Substitutions in a minibinder against a Burkholderiales tetratricopeptide repeat protein

The target was a tetratricopeptide repeat protein from Burkholderiales.

Target sequence, possibly a single domain: MPTHWPAAQAGDHAGALRDAEALTRAHPTRSAGDWFNLGFLLEAAGRLADAEPAFRRALELDPKLDRAWYGLGLTLIRLHRFDDAVVALRRNTELQPMSPYGWYQLARVHMDRHEPDETLRIIRHLKGFEPKVAAQLERETGLQA

Starting binder sequence: MLSKDLKIVLKIYKKQLEEGFKSGNDFMIEMVISEFNSFIENLSKKDRKELAKEFKKIVKELS

Folding the sequences together gives this model.
């Protein structure tokens, strides 16, 4: 059975992404990394509804893949599904508690949800290990923790 | 040398870097770099080197 990745078509980025998606879906033994990379490419191409199941498939294969939780979170923000984005970004912050990136995005999603108290809790938390990120969030949101 | 897909990735990161540099938001710039580094970890050694090389040029051009 052929399982090779089709060559990218010249001047057709959407076509190359469609080929990558089709091949990934047809080969169920692909790694969590392969599904993550597909999700990222689909998200980058603006195919947000297709990016989400690719990231979720990566997470079925490896629930501890922190970058897939982060990518899923960003995709869901762009889909304006802020409740679901909070869930994904919380999983990212649980896996990478000392990384500021998931915390930063989570704090901003709480502002999109009109939950400034949650953002303040995150800012106070970040002051303990990433004070520059906490200060950046204070400037962006107008909040003072 | 980069595939069409990887060139799309660079274009999107360039746009995000442009926004960070234009706004003077150093943390946004650091975030974009971190996300890029996370993406390239799953690539072949060859693609990782080529994409990192092009990304570095973009950061230099914008900074």
């Amino acid at each position: 059975m052929p399982t090779h990745w089709p060559a990218a078509q010249a001047g057709d980025h959407a076509g190359a992404l469609r080929d990558a998606e089709a091949l990934t879906r047809a080969h169920p033994t692909r790694s969590a990394g392969d599904w993550f990379n597909l999700g990222f490419l689909l998200e980058a191409a603006g195919r947000l509804a297709d990016a989400e199941p690719a990231f979720r498939r990566a997470l079925e294969l490896d629930p501890k893949l922190d970058r897939a939780w982060y990518g899923l979170g960003l995709t869901l923000i762009r889909l304006h599904r802020f409740d679901d984005a909070v869930v994904a970004l919380r999983r990212n912050t649980e896996l990478q508690p000392m990384s500021p990136y998931g915390w930063y995005q989570l704090a901003r999603v709480h502002m999109d949800r009109h939950e400034p108290d949650e953002t303040l809790r995150i800012i106070r938390h970040l002051k303990g290990f990433e004070p520059k990120v906490a200060a950046q969030l204070e400037r962006e949101t107008g909040l003072q923790a | 040398m980069l595939s069409k897909d990887l060139k799309i990735v660079l274009k999107i990161y360039k746009k995000q870097l442009e926004e960070g540099f234009k706004s003077g938001n150093d943390f946004m710039i650091e975030m974009v770099i971190s996300e890029f580094n996370s993406f390239i970890e799953n690539l072949s050694k060859k693609d990782r080197k080529e994409l990192a090389k092009e990304f570095k040029k973009i950061v230099k051009e914008l900074s």

All structures and binding effects described here, however reasonable they seem, were computed rather than measured.

The first mutant carried Q16K in helix 1 of the starting binder, which could not be placed reliably enough to assign contacts to Q16. Predicted binding was greatly improved, and this mutant became the template, the design on which further substitutions were made. K16 formed no persistent contact with the target, so direct interactions did not explain the gain.

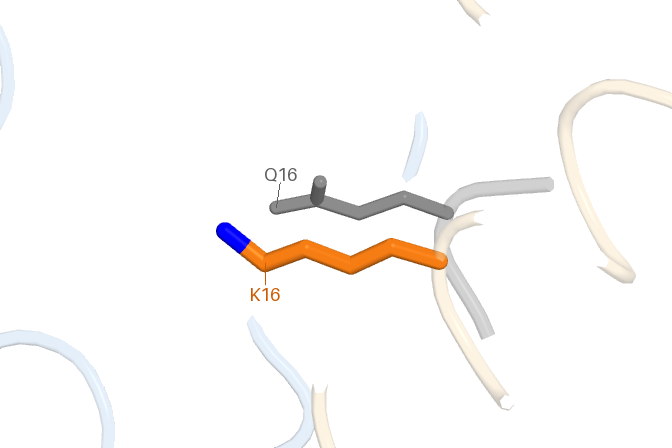
Q16K is shown with the old side chain in gray and the new in orange; target residues, blue in other close-ups, are too distant to appear. The close-ups each come from a single predicted structure, whose polar contacts are dashed; the description keeps to bonds found in a majority of the models.

V9W replaced a helix 1 valine that grazed the target's F40 and L41. The mutant underperformed badly in silico. The tryptophan lay against target L41, but the binder shifted, losing contacts from its I12 to target A44 and its E35 to target Y70. The indole was probably too bulky for this space.

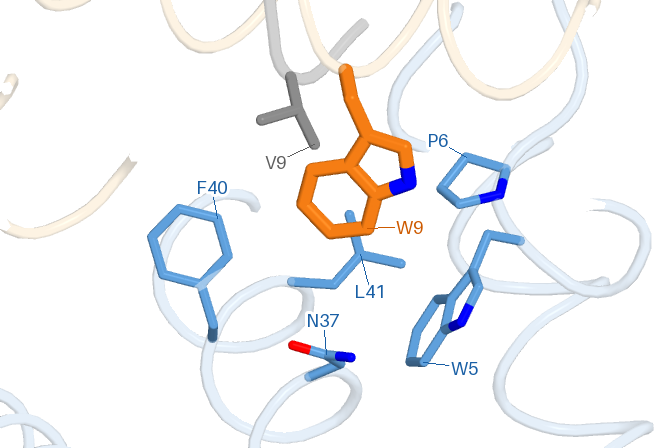
V9W is shown with target W5, P6, N37, F40 and L41.

In helix 2, F39W enlarged a ring that rested on target N37, F40 and L41. This mutant was predicted to bind much more weakly. Of those partners the tryptophan kept only F40, suggesting that the larger ring could not settle where phenylalanine had.

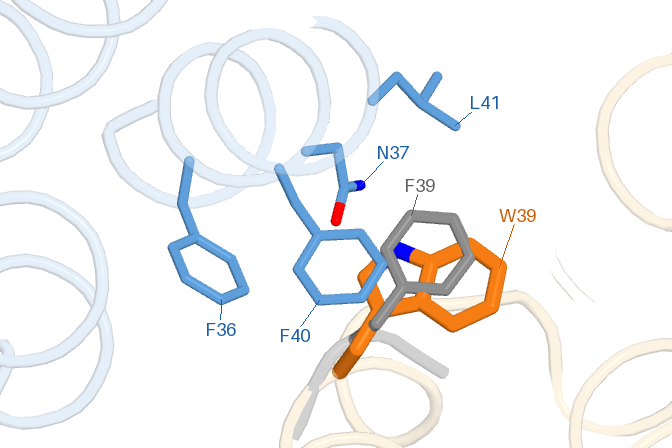
F39W is shown with target F36, N37, F40 and L41.

E19I put a hydrophobic residue in place of a helix 1 glutamate that touched target P6. The result was expected to be a far weaker binder. The isoleucine met target P6 and H13, but in a different binding pose. Losing the charge may have favored a poorer arrangement overall.

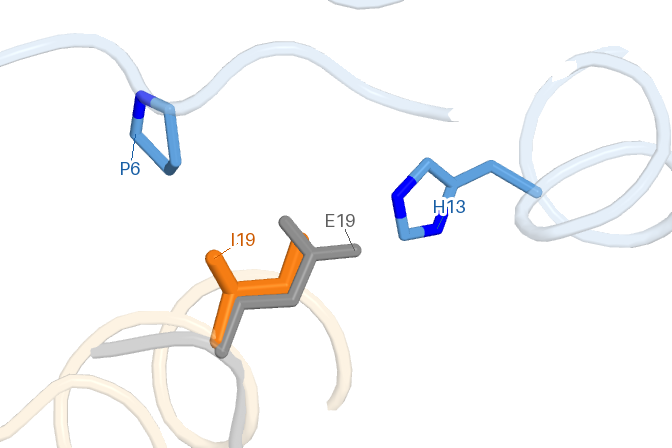
E19I is shown with target P6 and H13, the old binder superimposed on the new pose.

I12M altered a helix 1 residue lying against target A44. Predicted binding was reduced. Methionine reached the same alanine, so the contacts offered no explanation, although a flexible chain may cost more to immobilize than a branched one.

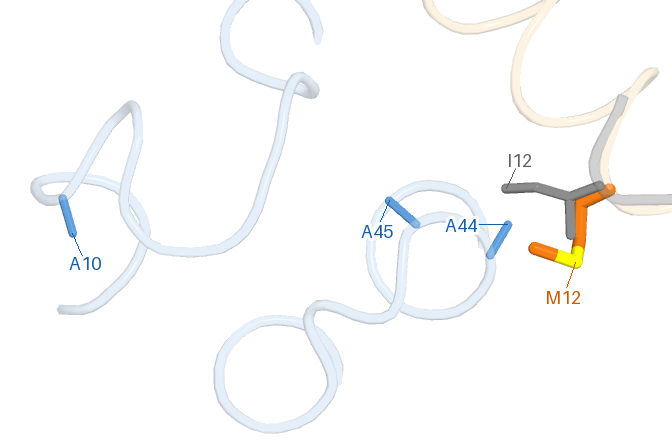
I12M is shown with target A10, A44 and A45.

M28F changed a helix 2 methionine with no regular partner on the target. Predicted binding was essentially unchanged, and methionine was retained. The phenylalanine found no partner either, as would be expected outside the interface.

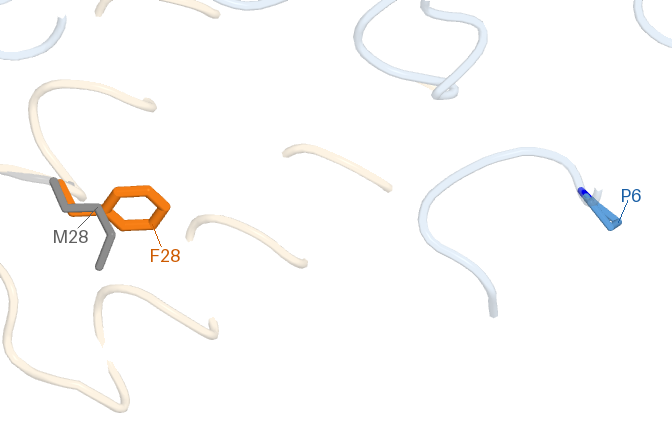
M28F is shown with target P6.

Near the start of helix 1, K4N removed a lysine that brushed target D19. The mutant performed about as well as the template in silico and was not adopted. Asparagine made no lasting contact, while binder V9 settled against target L41. Any attraction between the lysine and the aspartate apparently mattered little.

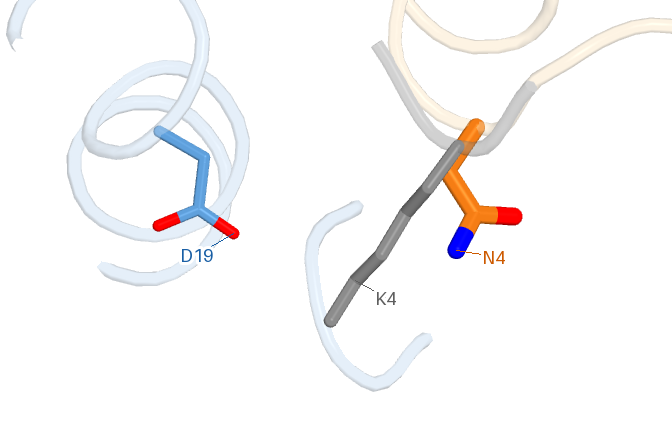
K4N is shown with target D19.

F39V shrank the helix 2 side chain that covered target N37, F40 and L41. Predicted binding was sharply reduced. Valine touched target F40 and formed a backbone hydrogen bond to N37, and the pose shifted. New contacts included a salt bridge from binder K16 to target E43, but binder Y13 left target F40 and binder E35 lost its bond to target Y70. With both a larger and a smaller residue disfavored, the site seemed to fit phenylalanine closely.

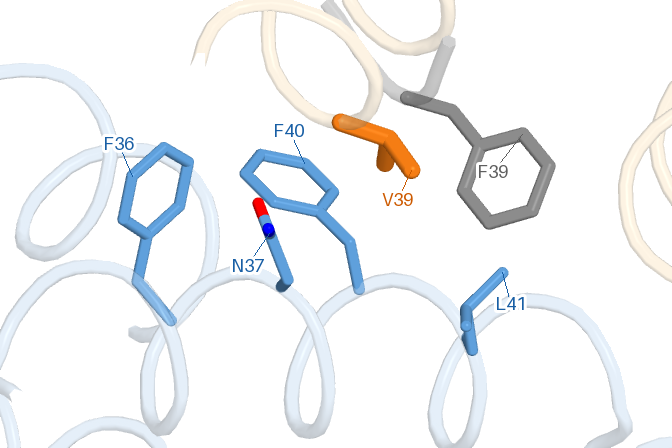
F39V is shown with target F36, N37, F40 and L41.

I8F replaced a helix 1 isoleucine that did not consistently reach the target. The mutant was predicted to bind more tightly and became the template. The ring lay against target H13, A44 and A45, while binder I12 gave up its contact with A44. Small alanine side chains leave room for a broad ring, which probably buried surface that isoleucine could not reach.

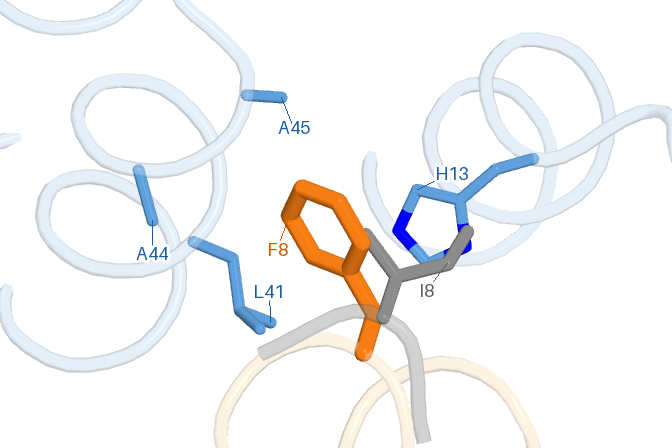
I8F is shown with target H13, L41, A44 and A45.

F27L changed a helix 2 residue nestled among target P100, Y101, Y104 and V133. Predicted binding stayed about level, and the template kept phenylalanine. Leucine traded target P100 for Q136 and held the others. Binder E30 reached target Y101, and binder E35 lost its hydrogen bond to target Y70. A sizeable aliphatic group appeared to serve this patch as well as a ring.

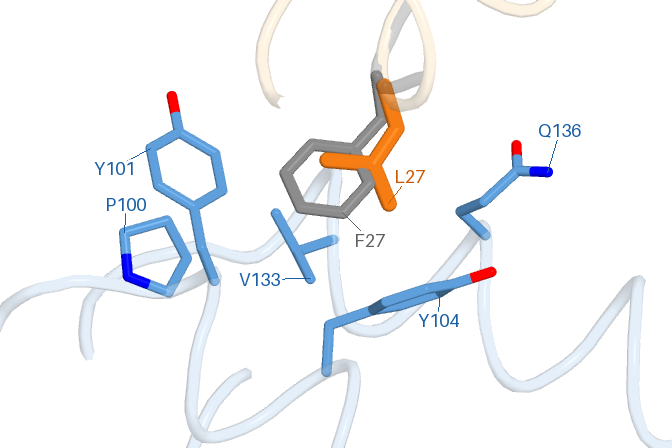
F27L is shown with target P100, Y101, Y104, V133 and Q136.

E35K reversed the charge of a helix 2 glutamate that leaned on target Y70 and hydrogen-bonded to it. Much weaker binding was predicted. The lysine turned to target F40 and L74 and formed a salt bridge with E43. Since F27L had shed the same hydrogen bond harmlessly, the penalty more likely came from the lysine's charge or length.

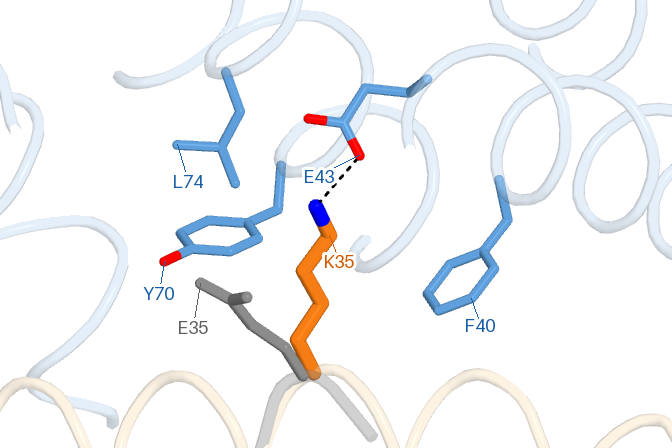
E35K is shown with target F40, E43, Y70 and L74.

In helix 1, D5H replaced an aspartate in contact with target L41. The mutant roughly matched the template in silico and was set aside. Histidine touched target A20 and L41, and that leucine gained binder F8 as a partner while losing binder F39. These changes may have cancelled out.

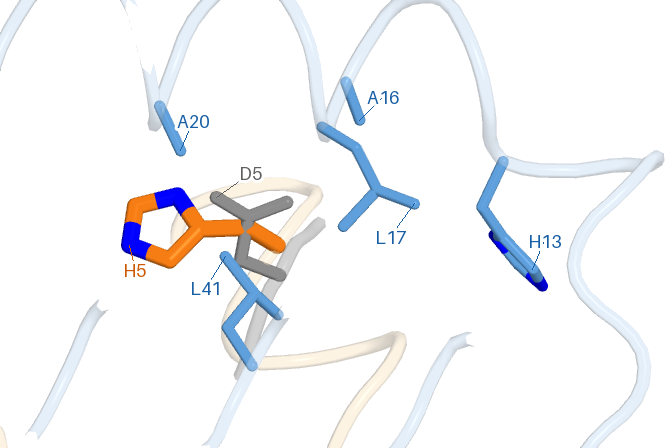
D5H is shown with target H13, A16, L17, A20 and L41.

F8L removed the helix 1 ring that spanned target H13, A44 and A45. This mutant was expected to be a weaker binder. In a shifted pose, leucine met target A16 and D19 instead. Binder K4 lost contact with target A16, and binder S38 gained a backbone hydrogen bond to target R67. Like isoleucine, leucine seemed unable to occupy the ring's patch.

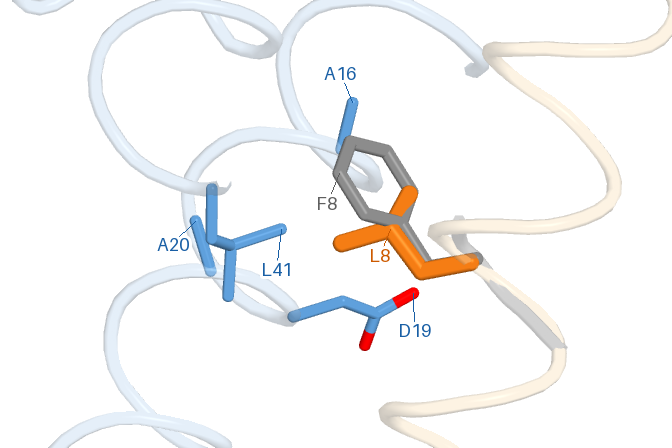
F8L is shown with target A16, D19, A20 and L41, the old binder superimposed on the new pose.

Y13L exchanged a helix 1 tyrosine that sat against target F40. The mutant outperformed the template in silico and took its place. Leucine only skimmed F40, but binder I12, E35 and S38 gained contacts with target A44, F40 and F36, respectively, as E35 left target Y70. The smaller side chain may have let both helices seat more snugly.

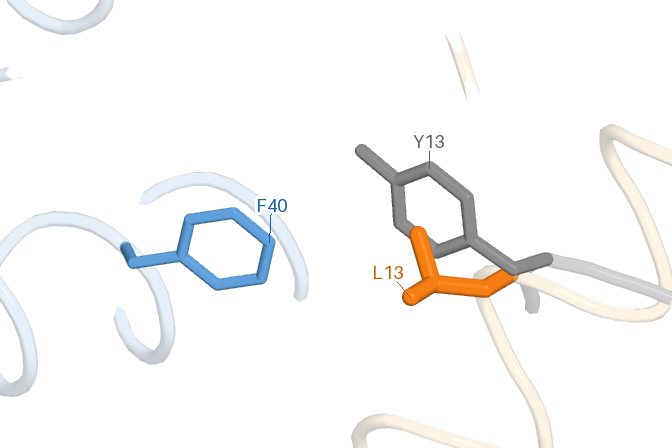
Y13L is shown with target F40.

F27P introduced proline early in helix 2, where phenylalanine touched target P100, Y101, Y104 and V133. A large reduction in predicted binding followed. Proline reached only target V133 and Q136, although binder N25 and E30 picked up target Q136 and Y101, respectively. Unlike leucine, it lost both tyrosines, a likely cause of the decline, and its constrained backbone may have contributed.

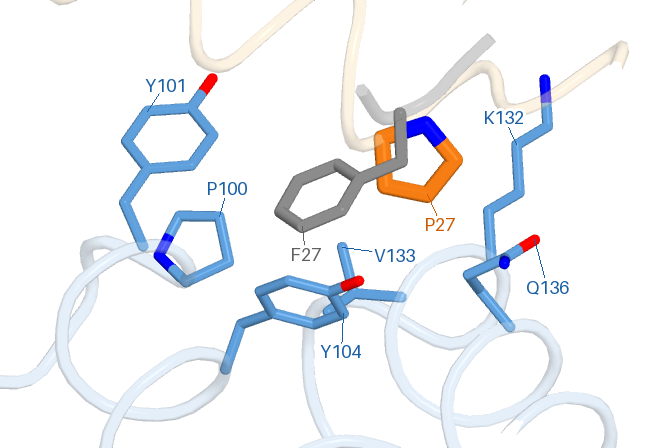
F27P is shown with target P100, Y101, Y104, K132, V133 and Q136.

K15E reversed the charge of a helix 1 lysine that had no sustained contact with the target. Predicted binding scarcely moved, and the lysine stayed. Glutamate was equally unengaged, suggesting that charge mattered little here.

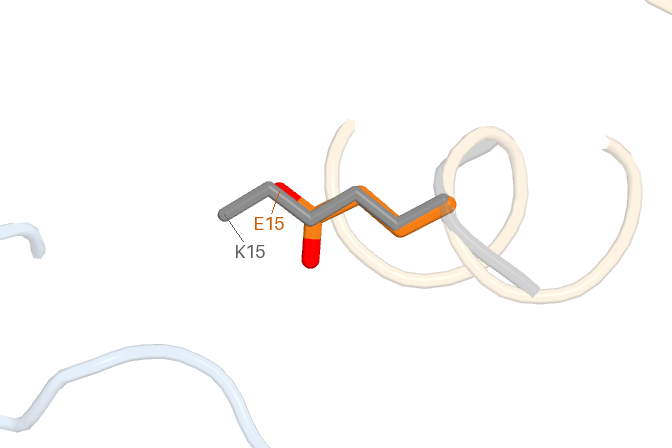
K15E is shown with no target residue near enough to draw.

E41A truncated a helix 2 glutamate that lay along target R67 and formed a salt bridge with it. The mutant was expected to bind about as tightly as the template and was not carried forward. Alanine made only glancing contact with the arginine. Surface salt bridges often barely repay the cost of displacing water, which may have been the case here.

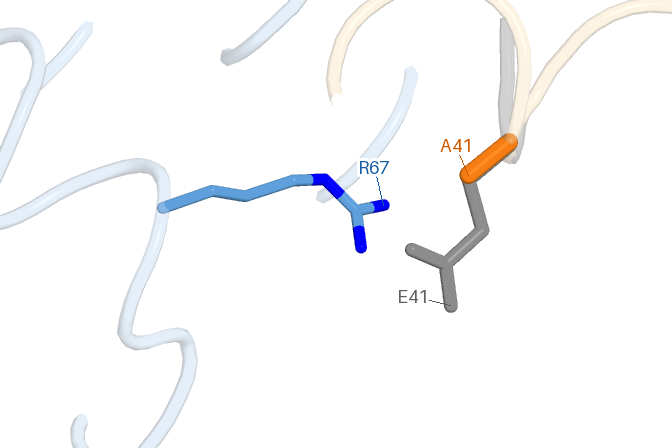
E41A is shown with target R67.

K11R replaced a helix 1 lysine at the fringe of target A10 and G11. Predicted binding was effectively unchanged, and the template stood. Arginine formed no stable contact, consistent with a peripheral position.

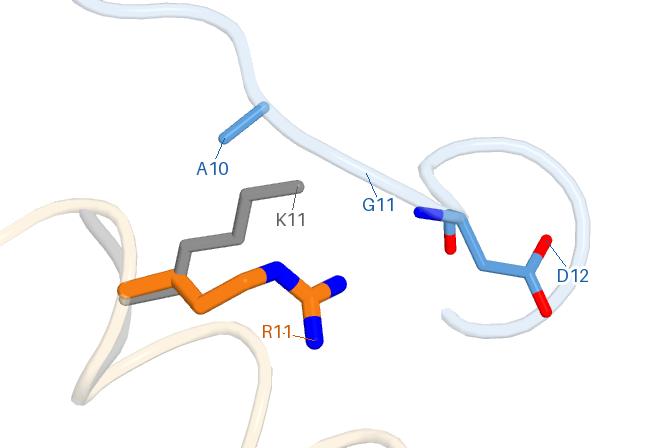
K11R is shown with target A10, G11 and D12.

The best design combined Q16K, I8F and Y13L. It was predicted to bind far more tightly than the starting binder, and its interface was modelled with confidence.

Final binder sequence: MLSKDLKFVLKILKKKLEEGFKSGNDFMIEMVISEFNSFIENLSKKDRKELAKEFKKIVKELS

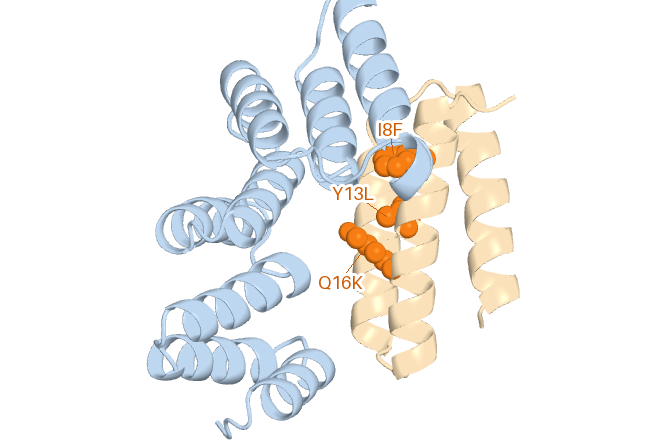
The final complex is shown with the target in pale blue, the binder in pale orange and the substituted side chains F8, L13 and K16 as orange spheres.

The predictions favored a binder that covered the target's nonpolar patches with closely fitted side chains. Phenylalanine was preferred at binder position 8, against target H13, A44 and A45, and at position 39, against target N37 and F40. Position 27 needed a substantial hydrophobic group, phenylalanine or leucine, against target Y101, Y104 and V133. Around target F40, L41 and A44, the branched aliphatic binder residues V9, I12 and L13 did best. Lysine was favored at binder position 16, for reasons the contacts left open, and glutamate at 19 and 35. Binder M31, S34, S38 and N42 also lined the interface but were never varied.

The changes to avoid, by the same predictions, were tryptophan at binder position 9 or 39, smaller aliphatic residues at 8 or 39, methionine at 12, isoleucine at 19, proline at 27 and lysine at 35. The substitutions tried at 4, 5, 11, 15, 28 and 41 made little difference, and the fit of the nonpolar side chains appeared to count for more than the salt bridge to target R67 or the hydrogen bond to target Y70.